The starting design is an antibody Fv modelled against the RRM domain of RNA-binding protein 12 from Pongo abelii. Every structure and binding outcome here comes from computation, not from experiment.

Target sequence: LYVSVHGMPFSAMENDVRDFFHGLRVDAVHLLKDHVGRNNGNGLVKFLSPQDTFEALKRNRMLMIQRYVEVSPATE

Starting design: VH: QVQLVQSGAEVKKPGASVKVSCKAFGYTSTFYGIHWVRQAPGQGLEWVGWIDMDEGDTNYAQKFQGRVTMTRDTSISTAYMELSRLRSDDTAVYYCARTRGLLPALLIWGQGTMVTVSS VL: DIQMTQSPSSVSASVGDRVTIACRASESINIYLNWYQQRPGKAPQLLIYAASNLESGVPSRFSGSGSGTDFTLTINSLQPEDFATYYCQQFKTRRFTFGGGTKLEIK

Here is the predicted structure of the unmutated complex.
């Protein structure tokens, strides 16, 4: 099961995302790119269980640096 | 290893201003911010504000709005905090600190700068 | 701004004791709370981030728990180096606030 993550700093890397979801079992992190191949602040994160996904959604609007990060259900 | 090294102690009279510097060593990116935290003698920690080293955006505690200015010089990896219209109760150790990666937890701290405001 | 209230303001304990320090937020802060240790004359050091996550290099006798408004830091089997002042700090909002601190003294 996936969640969408929006509003991350462009400098965010996979381990920053895993740290944001610390304590949850992250299966995969997909950092989305702009048309020139740079991170665009959005991502998709897959968890090992629905319970992990439920807990991940609670981190909606948690800060990375001084940016509020949006976490929402993903459909694909 | 990342280190933050601050400028030396300052003694000021009421009504003056003080500017404290915080130089960062041992990293390769400007996509970080510097927080400022102060501690009066025998007292607790008080967050003063934050500056984005890349774009220069700032965010100050309400108490310090209008009296604090945070700036940076990216060419020498240095952040500054200037506090104006000093009062005796501004006497404190002023720390700069950097977060644990992008998570807002203050991991790396400078050694502190004592600012004494007395007549 | 979100106020953070720590209790007790000080505690006396012996080496080997278990100590619990409380931190209460004036509104829900989810898990967005950090704990710091400050030894006399030193800068603070991060112990626990996001309520319950132990920072690398911090001894396992430290643990954090809580969510919402009520949080605890627990030190199992106190060691001599644990006598220090402990601070909580919220990061729910961009304007961070610290608790007033809890001084842990040797009995």

Residues are numbered sequentially along each chain, not by an antibody scheme. In CDR-H3, heavy-chain L102 rests against target A12, D16, M64 and I65, while heavy-chain R100 forms a salt bridge with target D19. Heavy-chain W50 covers target I65 and Q66. Light-chain Y32 and F91 meet target M62, and light-chain R94 reaches target Q66 and Y68. Each candidate is built on the best design so far, called the template, and compared with it.

What does light-chain Y32F/N53S do, in CDR-L1 and CDR-L2?

Prediction: The modelled interface improves, and this candidate becomes the template. Without its hydroxyl, light-chain residue 32 gives up a hydrogen bond to the target K58 backbone, but the ring now lies against target R59 and R61 as well as M62. Light-chain S53 still hydrogen-bonds to target H22, now through that residue's backbone. Broader ring packing may help, though neither mutation can be credited alone.

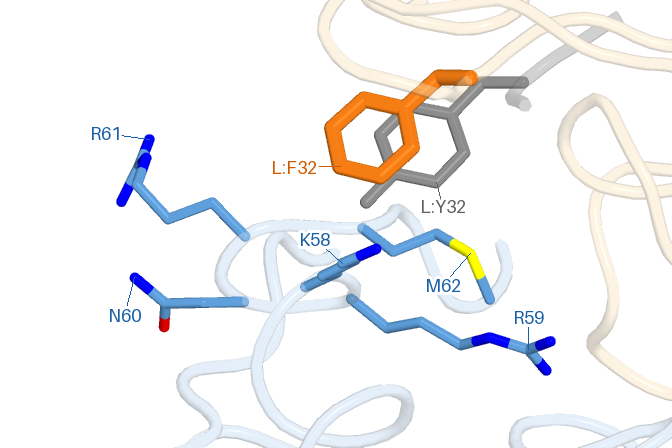
Light-chain Y32F, with the old side chain in gray, the new one in orange and target K58 through M62 in blue. In every panel, a dashed line is a polar contact in that particular model; a bond that most other predictions lack is treated as absent in the text.

How does heavy-chain G33T fare in CDR-H1?

Prediction: It is computed to be unfavorable and is not kept. Like the glycine, the threonine only grazes target I65, and heavy-chain W50 loses its contact with that residue. In this template, the added bulk seems to disturb a neighbor without supplying packing of its own.

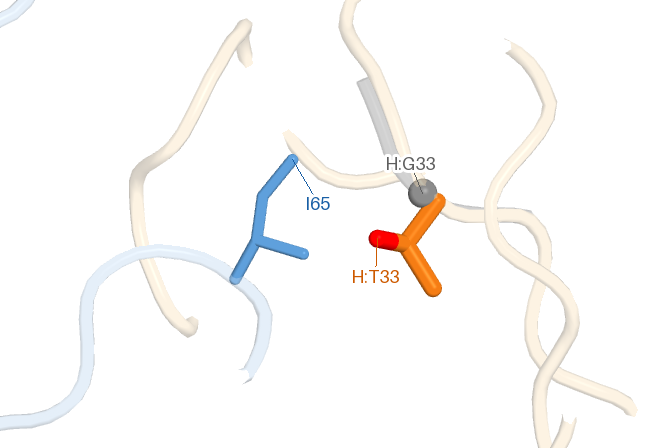
Heavy-chain G33T beside target I65.

What happens with light-chain F32L?

Prediction: The mutation is predicted to diminish binding, so phenylalanine stays. Leucine holds on to target M62 but loses R59 and R61. A broad, flat ring probably covers these long arginine side chains better than a smaller, branched group can.

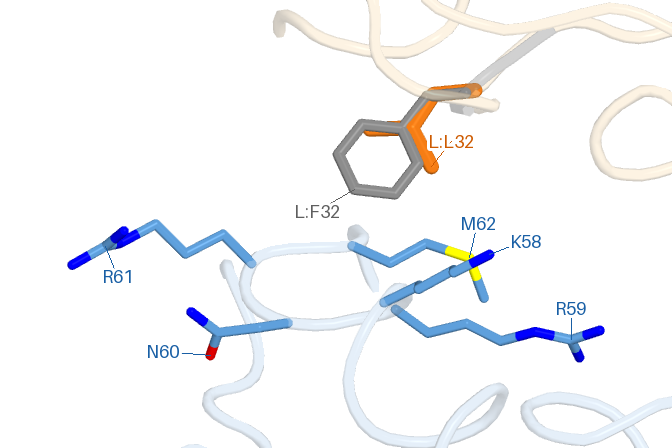
Light-chain F32L with target K58 through M62.

What about light-chain N30S, in the same loop?

Prediction: The modelled interface is about as good as before, and the template stands. Asparagine only brushes target K58 and N60, whereas serine hydrogen-bonds to the K58 backbone. Meanwhile, light-chain Y49 loses its packing against target H22, which may offset the new bond.

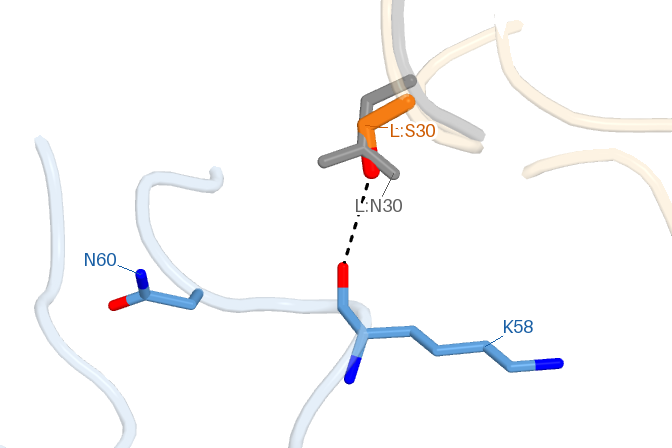
Light-chain N30S near target K58 and N60.

How does CDR-H3 respond to heavy-chain G101N?

Prediction: The modelled interface deteriorates, and glycine is retained. Glycine skims target I65; asparagine also approaches target N15, D16 and D19 without engaging them. Elsewhere, heavy-chain F31 gains target P9 and the light-chain K92 backbone bonds to target Y68, but light-chain R94 loses target L63. These mixed changes offer no clear explanation, though the loop may need glycine's flexibility.

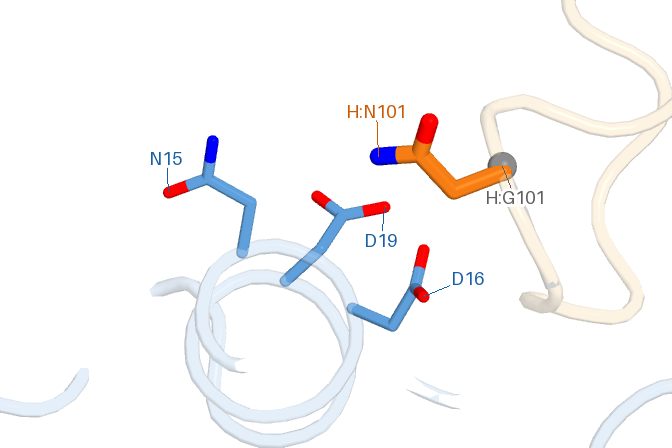
Heavy-chain G101N with target N15, D16 and D19.

What follows from heavy-chain R100H, next door?

Prediction: This candidate is computed to be unfavorable and is set aside. The salt bridge to target D19 disappears, leaving histidine in only faint contact with target D19 and H22. Heavy-chain L103 also leaves target D19, and light-chain F32 leaves target R59. Histidine is shorter than arginine and mostly uncharged, and new light-chain hydrogen bonds to target H22 and Y68 apparently do not compensate.

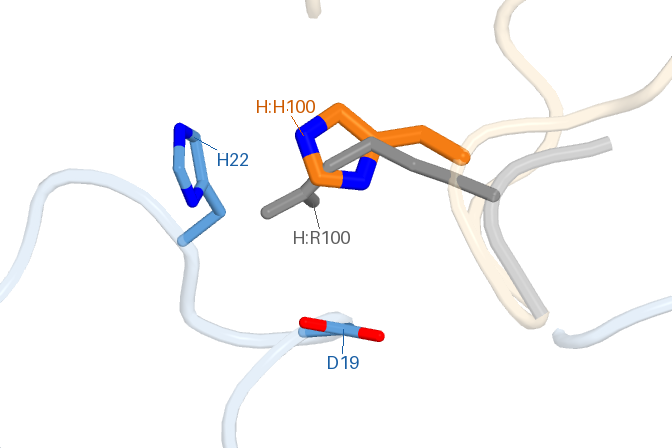
Heavy-chain R100H with target D19 and H22.

What if heavy-chain E55I, in CDR-H2, is paired with light-chain F32L?

Prediction: The pair is predicted to diminish binding, and neither mutation is kept. Heavy-chain E55 hydrogen-bonds to target Q66, while isoleucine finds no lasting partner. Light-chain L32 again holds only target M62, and light-chain F91 loses its contact there. Since the leucine is unfavorable by itself, the isoleucine's share is uncertain.

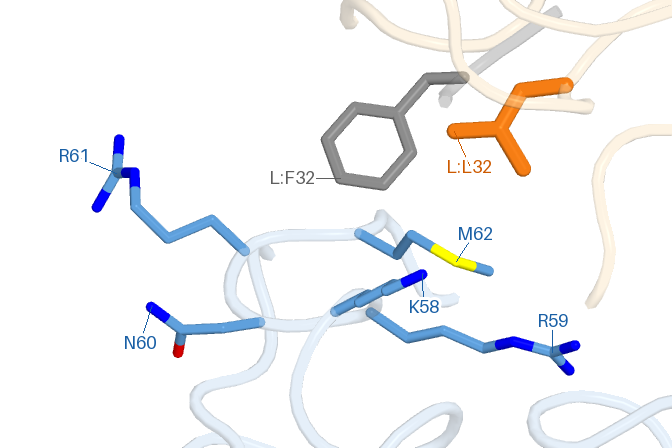
Light-chain F32L alongside target K58 through M62.

What is the effect of heavy-chain F31L in CDR-H1?

Prediction: It is predicted to boost binding and joins the template. Phenylalanine rests on target S11, whereas leucine settles against target P9, A12, D16 and I65, suggesting that it fits this patch better than a rigid ring. Heavy-chain D54 gains a hydrogen bond to target S11. CDR-H3 contacts shift too: heavy-chain L102 picks up target F20 and heavy-chain P104 picks up target M62, although the losses include the backbone hydrogen bond between heavy-chain L102 and target I65.

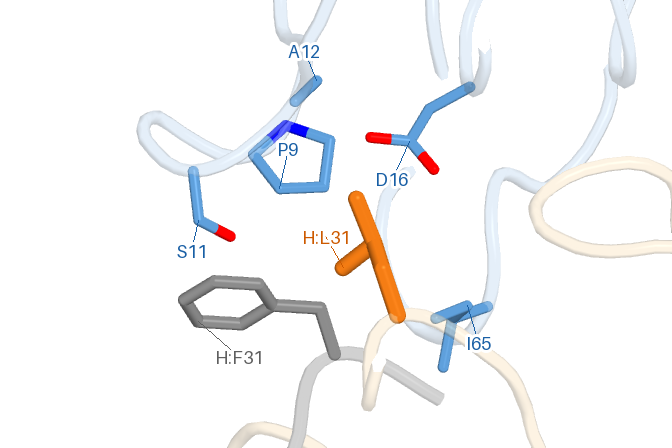
Heavy-chain F31L with target P9, S11, A12, D16 and I65.

What does heavy-chain G33T do on this template?

Prediction: The modelled interface improves, and the mutation is carried forward. Threonine now packs against target I65, which glycine hardly reaches, and heavy-chain W50 keeps its own contact there, though light-chain R94 loses its packing on target Y68. The earlier G33T candidate differs only at heavy-chain position 31, so leucine there probably lets the threonine sit productively. A mutation's value can depend on its neighbors.

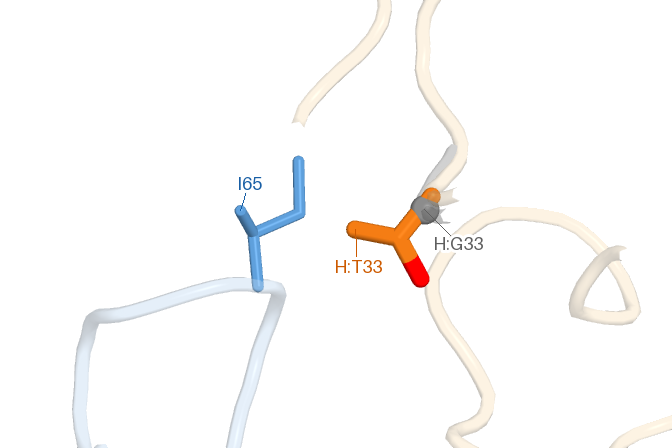
Heavy-chain G33T and target I65.

How does heavy-chain R100T compare?

Prediction: It is computed to be strongly unfavorable, so arginine remains. In this template, the arginine lies along target D19 and H22 and hydrogen-bonds to the histidine. Threonine scarcely reaches target D19, although heavy-chain L103 gains target H22. Together with the histidine result, this suggests that the position needs arginine's length and polar tip.

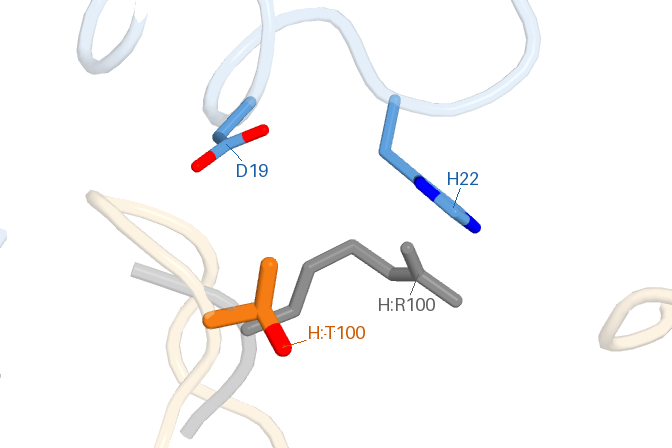
Heavy-chain R100T near target D19 and H22.

What comes of light-chain F96L in CDR-L3?

Prediction: The modelled interface deteriorates sharply, and the template is unchanged. Phenylalanine only grazes target L63, and leucine makes no stable target contact. Heavy-chain L102 loses target F20, while other contacts form at target M62 and Y68. Direct contacts hardly explain so large an effect; the ring may support the loops where the two chains meet.

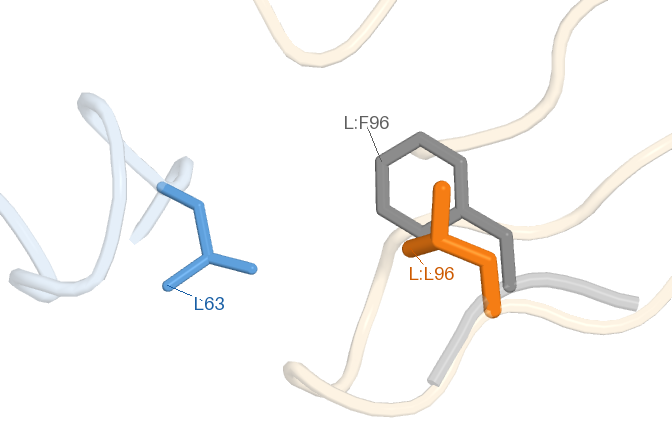
Light-chain F96L beside target L63.

Where does light-chain I31S/F32Y lead?

Prediction: These mutations are predicted to diminish binding greatly and are dropped. Serine gives up the isoleucine's packing against target K58. Tyrosine keeps target R61 and M62 and adds hydrogen bonds to the K58 and N60 backbones, yet heavy-chain T33 and W50 both lose target I65. The extra hydrogen bonds seem not to repay the lost nonpolar packing, though the two mutations' effects cannot be separated.

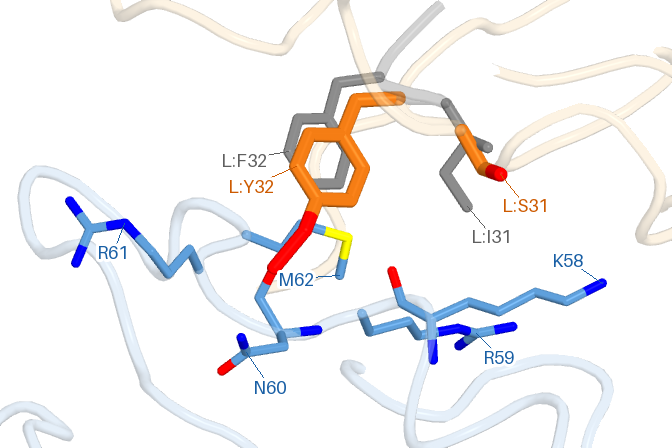
Light-chain I31S/F32Y with target K58 through M62.

What about heavy-chain L103D in CDR-H3?

Prediction: This candidate is computed to be highly unfavorable, and leucine stays. The leucine sits loosely among target D19, F20, H22, R59 and M62, and aspartate remains loosely near D19, F20 and M62. Heavy-chain L102 even regains its backbone bond to target I65, so lost contacts explain little. A plausible cost is placing a negative charge beside an acidic residue and two nonpolar ones.

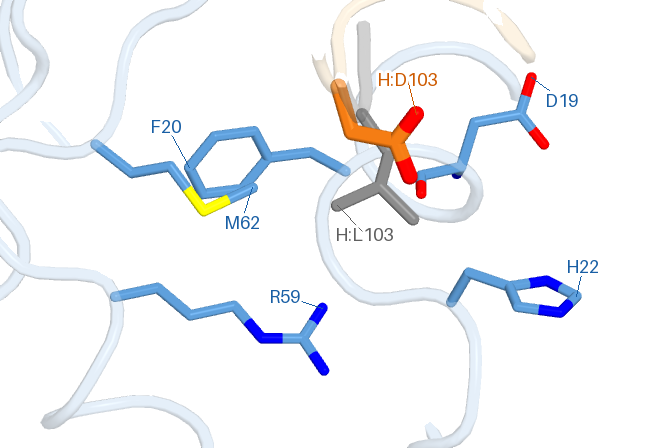
Heavy-chain L103D among target D19, F20, H22, R59 and M62.

How does heavy-chain L31I, a swap between isomers, turn out?

Prediction: The modelled interface deteriorates markedly, so the template keeps leucine. Isoleucine trades target A12, D16 and I65 for S11, the contact phenylalanine makes at this position. Heavy-chain T33 loses target I65, heavy-chain D54 its bond to target S11, and heavy-chain L102 its contact with target F20. Branching next to the backbone probably prevents the fit that leucine achieves.

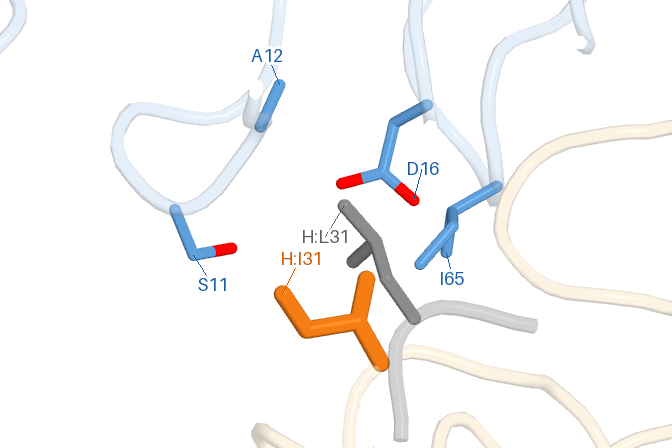
Heavy-chain L31I with target S11, A12, D16 and I65.

What happens with heavy-chain T33M?

Prediction: It is predicted to diminish binding substantially and is not adopted. Methionine contacts target I65 as threonine does, but heavy-chain L31 and W50 both lose that residue. The longer side chain seems to crowd out its neighbors.

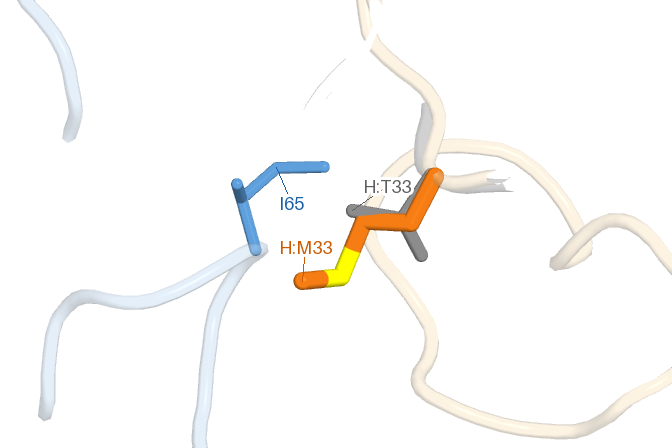
Heavy-chain T33M beside target I65.

Which design comes out best overall?

The template carrying heavy-chain F31L/G33T and light-chain Y32F/N53S is predicted to bind far better than the starting design, and its interface is modelled with confidence.

Final design: VH: QVQLVQSGAEVKKPGASVKVSCKAFGYTSTLYTIHWVRQAPGQGLEWVGWIDMDEGDTNYAQKFQGRVTMTRDTSISTAYMELSRLRSDDTAVYYCARTRGLLPALLIWGQGTMVTVSS VL: DIQMTQSPSSVSASVGDRVTIACRASESINIFLNWYQQRPGKAPQLLIYAASSLESGVPSRFSGSGSGTDFTLTINSLQPEDFATYYCQQFKTRRFTFGGGTKLEIK

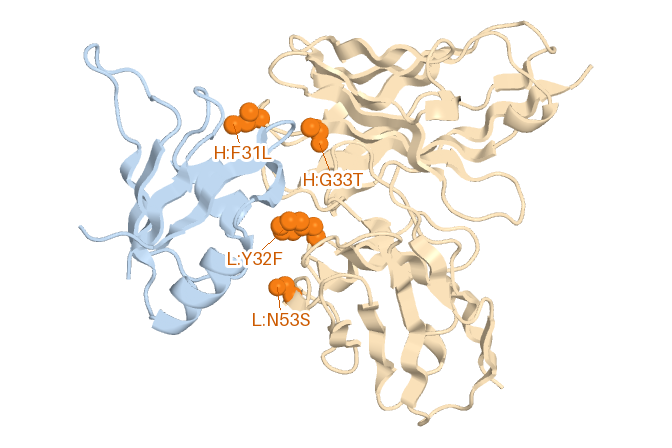
The whole final complex, with the target in pale blue, the binder in pale orange and side chains that differ from the start as orange spheres.

What does this target want from a binder?

The predictions favor closely fitted packing around target I65, shared by heavy-chain L31, T33, W50, D52 and L102. Leucine is preferred to phenylalanine or isoleucine at heavy-chain 31, and with it in place, compact threonine suits heavy-chain 33. A second cluster gathers light-chain F32 and F91 and heavy-chain P104 around target M62, with an aromatic ring preferred to leucine at light-chain 32 and light-chain I31 resting on target K58 nearby.

Polar contacts complete the modelled interface. The long heavy-chain R100 spans target D19 and H22, heavy-chain D54 and D57 hydrogen-bond to target S11 and Q66 respectively, and light-chain Y49 and R94 bond to the backbones of target H22 and Q66.

The predictions argue against shortening heavy-chain R100, putting asparagine at heavy-chain 101 or a negative charge at 103, crowding target I65 with a long side chain, and removing the ring of light-chain F96. They favor mutations that add packing while leaving their neighbors' hold on target I65 and M62 intact.